The target is N-acetylmannosaminyltransferase.

Target sequence: MTISEVAAPYRSILGIRVASLRRDEAISLLAQMIRDRIFTKVSFLNAHNANIACSDKDFAAVLNDFLVLADGIGVDIAARWLYGAPFPDNLNGTDFVPDLLKASDEPLTVALLGAKRANAERAAARLSQIAPQHKIVVVHDGFFTAEQEPGIVAAIGSLRPDILLVAMGVPRQEMWIARHMRPEHCTLPIAVGALLDFLSGSVPRAPAWMRRLRLEWLFRLLIEPGRLWRRYVVGNPLFLFRVLRQKLGGGERS

Starting minibinder sequence: MSKKELKKFVRYILDEFFEILEKLIEIVLKKYPPKNPEKREKKLKLFRKIFKKGQDEIIEELFS

Structure prediction before any mutation:
Amino acid sequence: MTISEVAAPYRSILGIRVASLRRDEAISLLAQMIRDRIFTKVSFLNAHNANIACSDKDFAAVLNDFLVLADGIGVDIAARWLYGAPFPDNLNGTDFVPDLLKASDEPLTVALLGAKRANAERAAARLSQIAPQHKIVVVHDGFFTAEQEPGIVAAIGSLRPDILLVAMGVPRQEMWIARHMRPEHCTLPIAVGALLDFLSGSVPRAPAWMRRLRLEWLFRLLIEPGRLWRRYVVGNPLFLFRVLRQKLGGGERS
Amino acid sequence: MSKKELKKFVRYILDEFFEILEKLIEIVLKKYPPKNPEKREKKLKLFRKIFKKGQDEIIEELFS
Repeated sequence: MTISEVAAPYRSILGIRVASLRRDEAISLLAQMIRDRIFTKVSFLNAHNANIACSDKDFAAVLNDFLVLADGIGVDIAARWLYGAPFPDNLNGTDFVPDLLKASDEPLTVALLGAKRANAERAAARLSQIAPQHKIVVVHDGFFTAEQEPGIVAAIGSLRPDILLVAMGVPRQEMWIARHMRPEHCTLPIAVGALLDFLSGSVPRAPAWMRRLRLEWLFRLLIEPGRLWRRYVVGNPLFLFRVLRQKLGGGERS
Repeated sequence: MSKKELKKFVRYILDEFFEILEKLIEIVLKKYPPKNPEKREKKLKLFRKIFKKGQDEIIEELFS
């Protein structure tokens, strides 16, 4: 299924088509894809991966074949500037994926691919607590070699999960899904970034007041400045300037 | 506006944004202080360095 075949309104952010959906609409849409076994690749756009797509044409092309959901304050600012209103909801994968699983009363098979083994196992245990109706299976950690890939793909195909959560970072996770996943392997391969690390408890969440003020990125930066400063200190302003450039070149987007 | 003038304007805007961000960091560190007061000042100095370096990288990316 290409994004052009999915019935949803879309907005273009830096050349990437992003679905404009409320949380309940996104959950209903994905539940329908699962029920009807309609293969749908899913990802989330934030400032970080939008910046990568600006520099990496192959990634941008791949991402436009995904159902892309809105993730974070940066893309909401972009939507306000380009379209006059924010996205209907923040559908960040860290909150959205657990909500999707909780909303499904039908038992699903959910496969995990990525992260360190210990984090993936703890995330599986956490997801089983959150939504005990589902079968949660860890297929592999994210540190596999090219020689191991055929075995991993075969294992996914034998399992045929309804949902495959791929946590290998941007752009590797989306590129991997595009290259290796087909309708016979799973229904919803979802690129989830750091979700498994958050679910494992190895990465702390910001205090609630910082999350309400859309400052979780600042909290993460304060905890790990050496690892994250380029992403947030360089990436966030760069993203906003690129969006402003898109807005000022408005006639060109049509 | 010339490329040189636009670059100077963007640098000014980034200076203002990073000054605001530094003040937000000070607020968070006041609310959740490290046990060692010297770590607070070292962290603030680190962010000042990061912001200056980040400003240079943003300008290079936008105007290269």

All structures and effects described here come from a structure prediction model, and real binding may differ.

The first trial makes L21F+K53E in the binder. L21, in its first helix, rests against target W217 and L218, while K53, in its second, lies on W229 near the like charge of R230. The pair is strongly disfavored by the calculation, leaving the starting design as the running best. F21 keeps only W217, E53 stays on W229 without pairing with R230, and binder L14 and E57 lose P237 and W229, respectively. Poorer packing may outweigh any relief of charge repulsion.

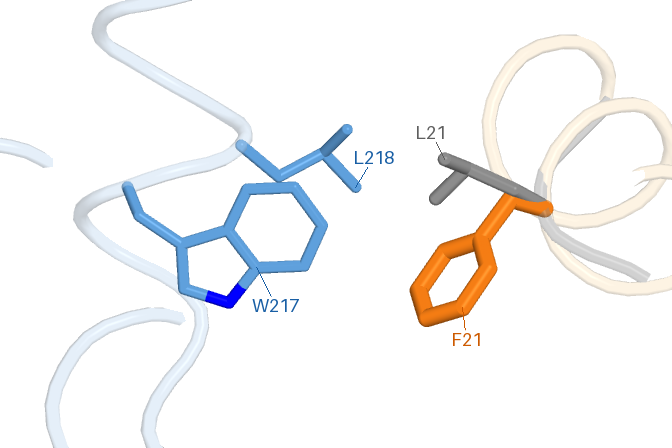
L21F with target W217 and L218; close-ups show the old side chain in gray, the new one in orange and target residues in blue. Here and below, any dashes link polar atoms that lie close in one sampled model; the text goes by what most predictions agree on, which may be fewer bonds.

Trial 2 makes L62Y near the end of the binder's second helix, where leucine touches target L238 and F241. The change is predicted to be tolerated, with no clear gain, and is not kept. Tyrosine retains both partners, reaches R242 and R245, and hydrogen-bonds to the F241 backbone, while its own backbone bonds to R245. Leucine may already supply the nonpolar cover that matters here.

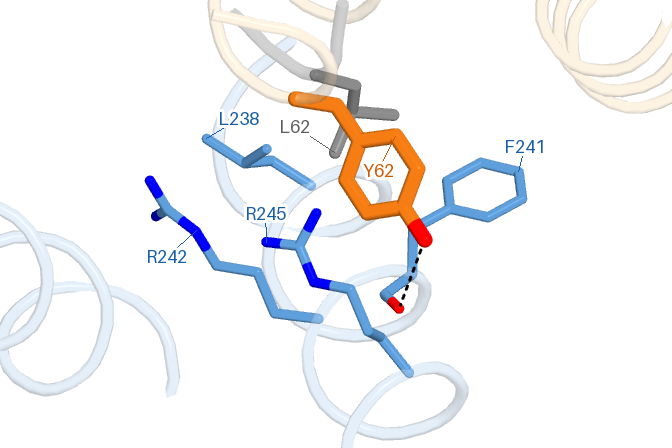
L62Y with target L238, F241, R242 and R245.

In trial 3, L62K replaces the same leucine on target L238 and F241. A large loss is predicted. Lysine holds L238 but gives up F241 and brings a positive charge close to R245, so lost hydrophobic contact and repulsion probably both contribute.

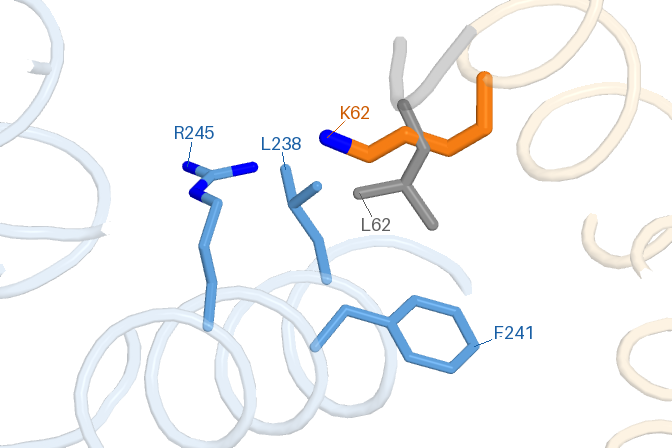
L62K with target L238, F241 and R245.

Trial 4 introduces I58F, at a second-helix position that meets target V234 and P237. This is expected to hurt considerably. Phenylalanine touches P237 and L238 instead, and binder V10, E57 and E61 lose their contacts with F241, V234 and L238, respectively. The ring seems too bulky to fit without unseating its neighbors.

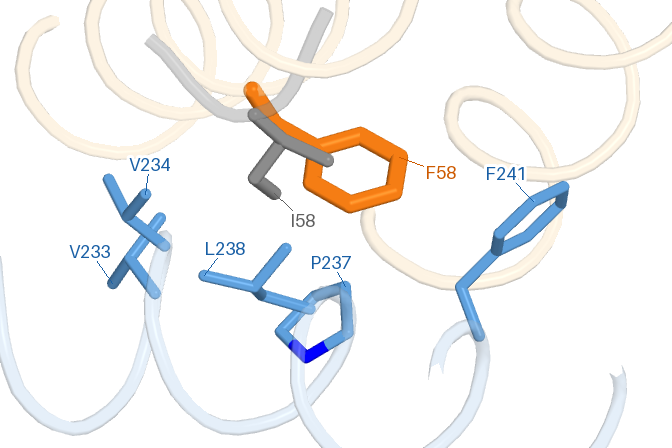
I58F with target V233, V234, P237, L238 and F241.

Trial 5 combines V28Q+E57D. Binder V28 contacts target L222, and E57 lies along W229, R230 and V234, forming a salt bridge with R230. The calculation strongly disfavors the combination. Q28 keeps L222, adds M210 and hydrogen-bonds to W209, while binder Y32 loses its hold on that tryptophan. D57 preserves the salt bridge and V234 but leaves W229. A polar amide may suit the hydrophobic patch poorly, though the shorter acid could also be responsible.

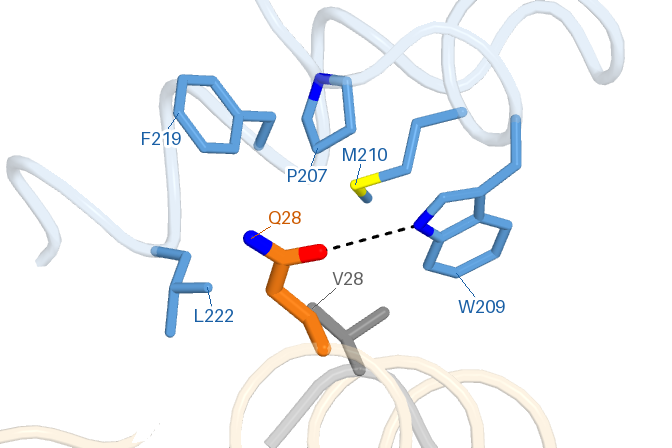
V28Q with target P207, W209, M210, F219 and L222.

Trial 6 makes K30R+E57I. Binder K30 has no persistent target contact, whereas E57 bridges to R230 and touches W229 and V234. Together the changes are predicted to be neutral, and neither is kept. R30 also stays off the interface, and I57 contacts W229 and V234 without R230. The salt bridge therefore looks dispensable, perhaps because nonpolar contact can substitute for it.

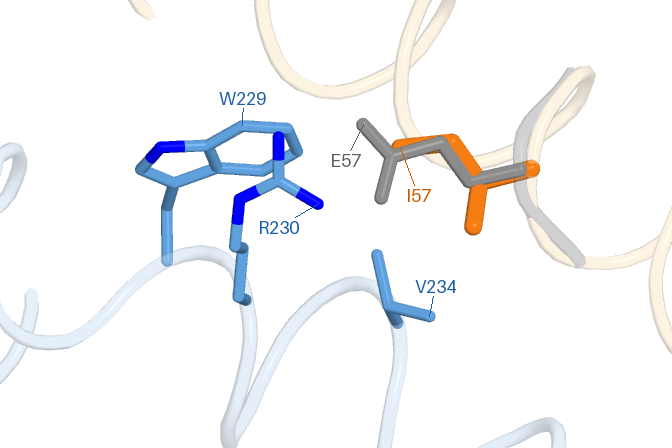
E57I with target W229, R230 and V234.

I58L+L62N, in trial 7, replaces the binder residues covering target V234 and P237, and L238 and F241, respectively. The pair is predicted to be very damaging. L58 retains its partners and adds L238, but N62 only grazes L238, and binder E57 and E61 lose packing contacts. As with L62K, a polar residue at 62 abandons F241, which is a plausible cause, although I58L may share the cost.

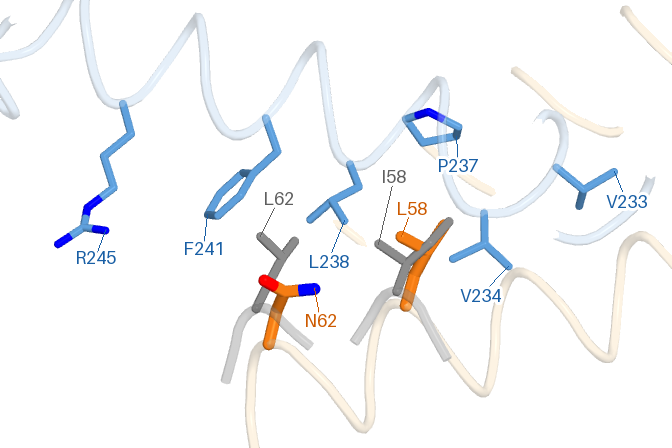
I58L+L62N with target V233, V234, P237, L238, F241 and R245.

Trial 8 makes L24Y+Y32H. Binder L24 only brushes target L218, while Y32, in the loop between the helices, lies against P207 and W209 and hydrogen-bonds to the latter. The result is a large predicted loss. Y24 reaches L215, and H32 retains just a faint contact with W209. The extra bulk at 24 or the weaker loop contact could be at fault, and this trial cannot separate them.

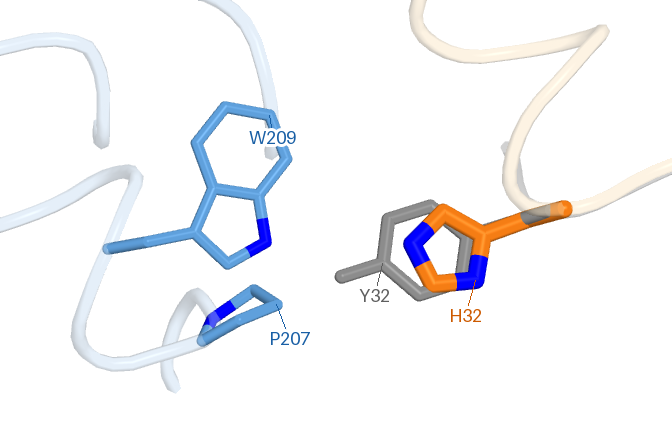
Y32H with target P207 and W209.

Trial 9 adds a hydroxyl through F17Y, at a first-helix position with no steady target contact. The change is favored by the calculation, and this design becomes the running best. Y17 now rests against target P237, while binder E57 loses W229. Aromatic rings pair well with proline, so the new contact may help, and the hydroxyl may suit a partly exposed position. No hydrogen bond to the target accounts for the gain.

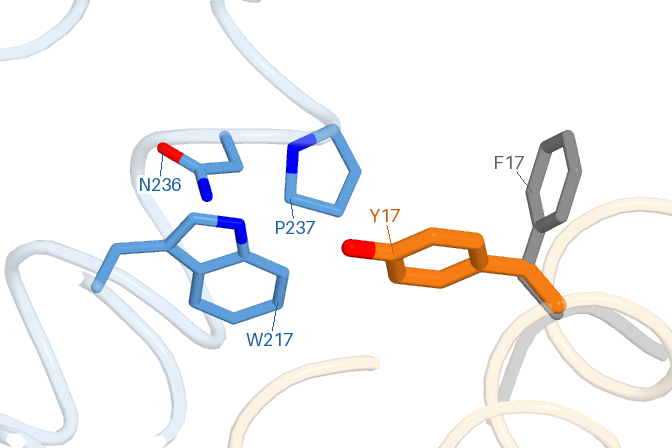
F17Y with target W217, N236 and P237.

In trial 10, Y17H replaces that tyrosine on target P237. No clear difference is predicted, and Y17 stays. Histidine makes only marginal contact with P237, so close packing there cannot fully explain the earlier gain. Both residues offer a ring with a polar group, which may be what this position prefers.

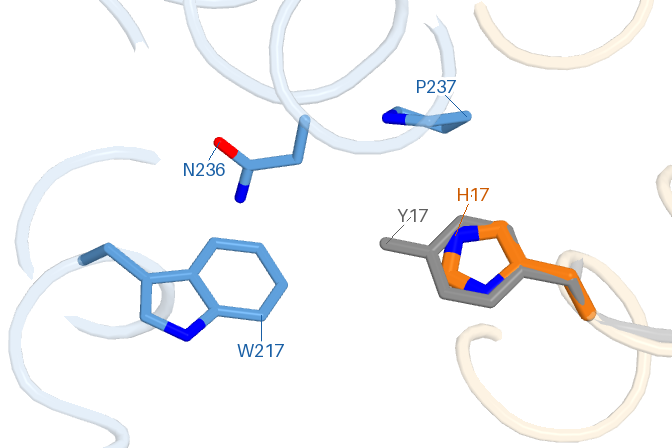
Y17H with target W217, N236 and P237.

Trial 11 pairs L21F+E57D. In the running best, L21 contacts target W217 and L218, and E57 touches V234 and bridges to R230. The pair is expected to hurt. D57 preserves both interactions, whereas F21 again loses L218. Binder L14 comes off P237, although L24 gains L215. This points toward the phenylalanine without clearing the aspartate.

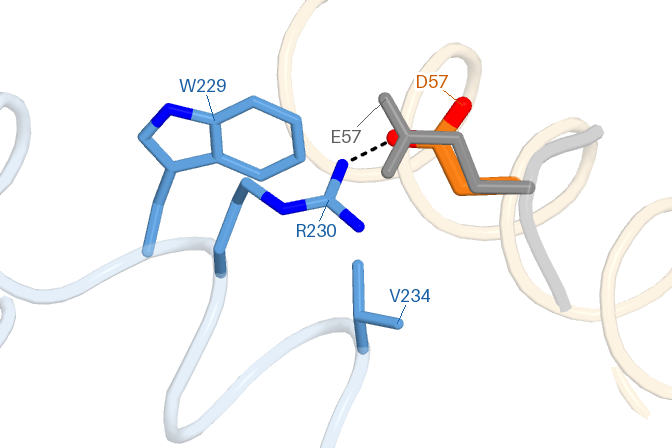
E57D with target W229, R230 and V234.

Trial 12 makes L21F+L46Y, replacing the binder leucine on target W217 and L218 and the one on P225. A loss is predicted. Y46 keeps P225, F21 touches only W217, and binder I50 loses V233. Every design containing L21F has been disfavored, suggesting that a rigid ring fits here less well than leucine, although the change is never tested alone.

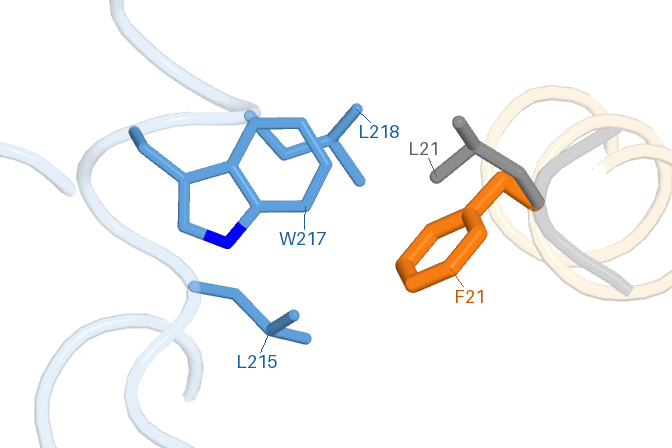
L21F with target L215, W217 and L218.

Trial 13 returns to the binder leucine on target L238 and F241 with L62F. The calculation is essentially indifferent, and leucine is retained. Like tyrosine, phenylalanine keeps both partners, extends to R242 and R245, and makes a backbone hydrogen bond to R245. The position seems to need a sizeable hydrophobic group against F241, with little reward for reaching further.

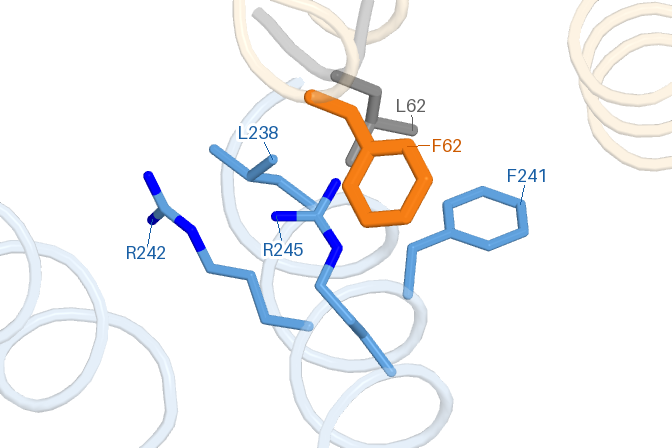
L62F with target L238, F241, R242 and R245.

Trial 14 makes I50L+G54A in the binder's second helix. I50 contacts target W229 and V233, while G54 only skims W229, V233 and V234. The pair is predicted to be advantageous and joins F17Y in the running best. L50 keeps W229 alone, and A54 sits against V233 and V234. Binder I13 gains F241 and I58 gains L238, while I25 loses L218. The alanine methyl probably fills a small gap and steadies the helix, but its contribution cannot be separated from that of I50L.

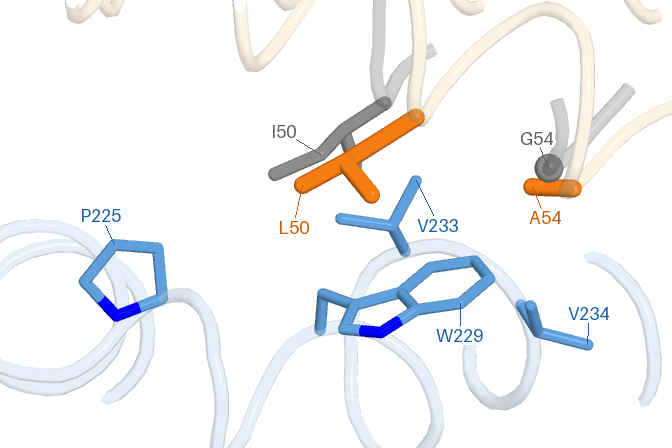
I50L+G54A with target P225, W229, V233 and V234.

In trial 15, Y32Q removes the binder loop's ring from target P207 and W209, along with its hydrogen bond to W209. This is predicted to be tolerated without benefit, so Y32 remains. Glutamine touches both residues only lightly, while binder I25 regains L218 and L29 picks up L222. These contacts may compensate, and the result cautions against blaming the loss with L24Y+Y32H on the loop alone.

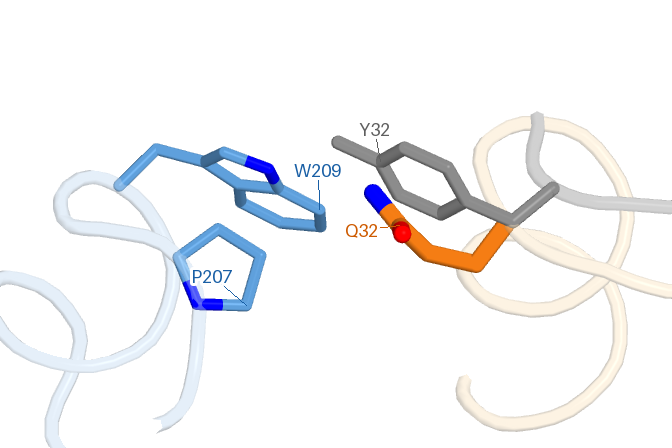
Y32Q with target P207 and W209.

Trial 16 makes A54R, where the binder's alanine meets target V233 and V234. The change is expected to be severely damaging and is discarded. The model yields no reliable bound arrangement, so new contacts cannot be assigned. A long, charged side chain presumably cannot fit a close, hydrophobic site that accommodates glycine or alanine.

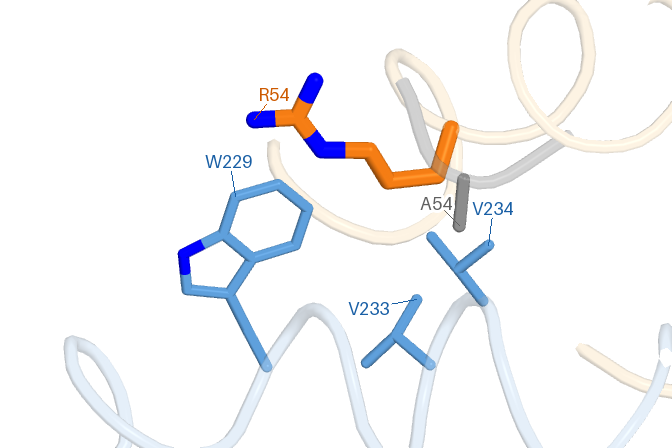
A54R with target W229, V233 and V234.

The best design overall comes from trial 14 and carries F17Y+I50L+G54A. It is favored over the starting design, and its interface is modelled with confidence.

Final sequence: MSKKELKKFVRYILDEYFEILEKLIEIVLKKYPPKNPEKREKKLKLFRKLFKKAQDEIIEELFS

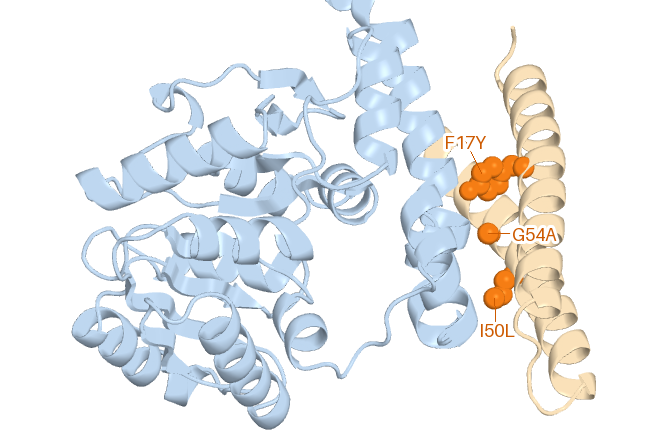
The final complex, with the target in pale blue, the binder in pale orange and the side chains that differ from the start as orange spheres.

For this target, the predictions favor two helices that cover a largely hydrophobic surface with closely fitted side chains. The clearest preferences lie along target V233, V234, P237, L238 and F241. Binder position 54 calls for a small residue, best alanine alongside L50 on W229. Position 58 favors isoleucine over phenylalanine, and 62 accepts leucine, phenylalanine or tyrosine. Near P237, position 17 favors a polar ring, either tyrosine or histidine.

On less direct evidence, the predictions favor keeping binder L21 on target W217, L24 by L215 and L218, and V28 on L222. Binder F18 and F51 on V233, and F47 on L221, L222 and P225, also form part of the modelled interface but are untested. The hydrogen bond from Y32 and the salt bridge from E57 appear replaceable. The changes to avoid are a large charged residue at 54, a bulky ring at 58 and probably 21, and lysine or probably asparagine at 62, where the binder needs to keep target F241 covered.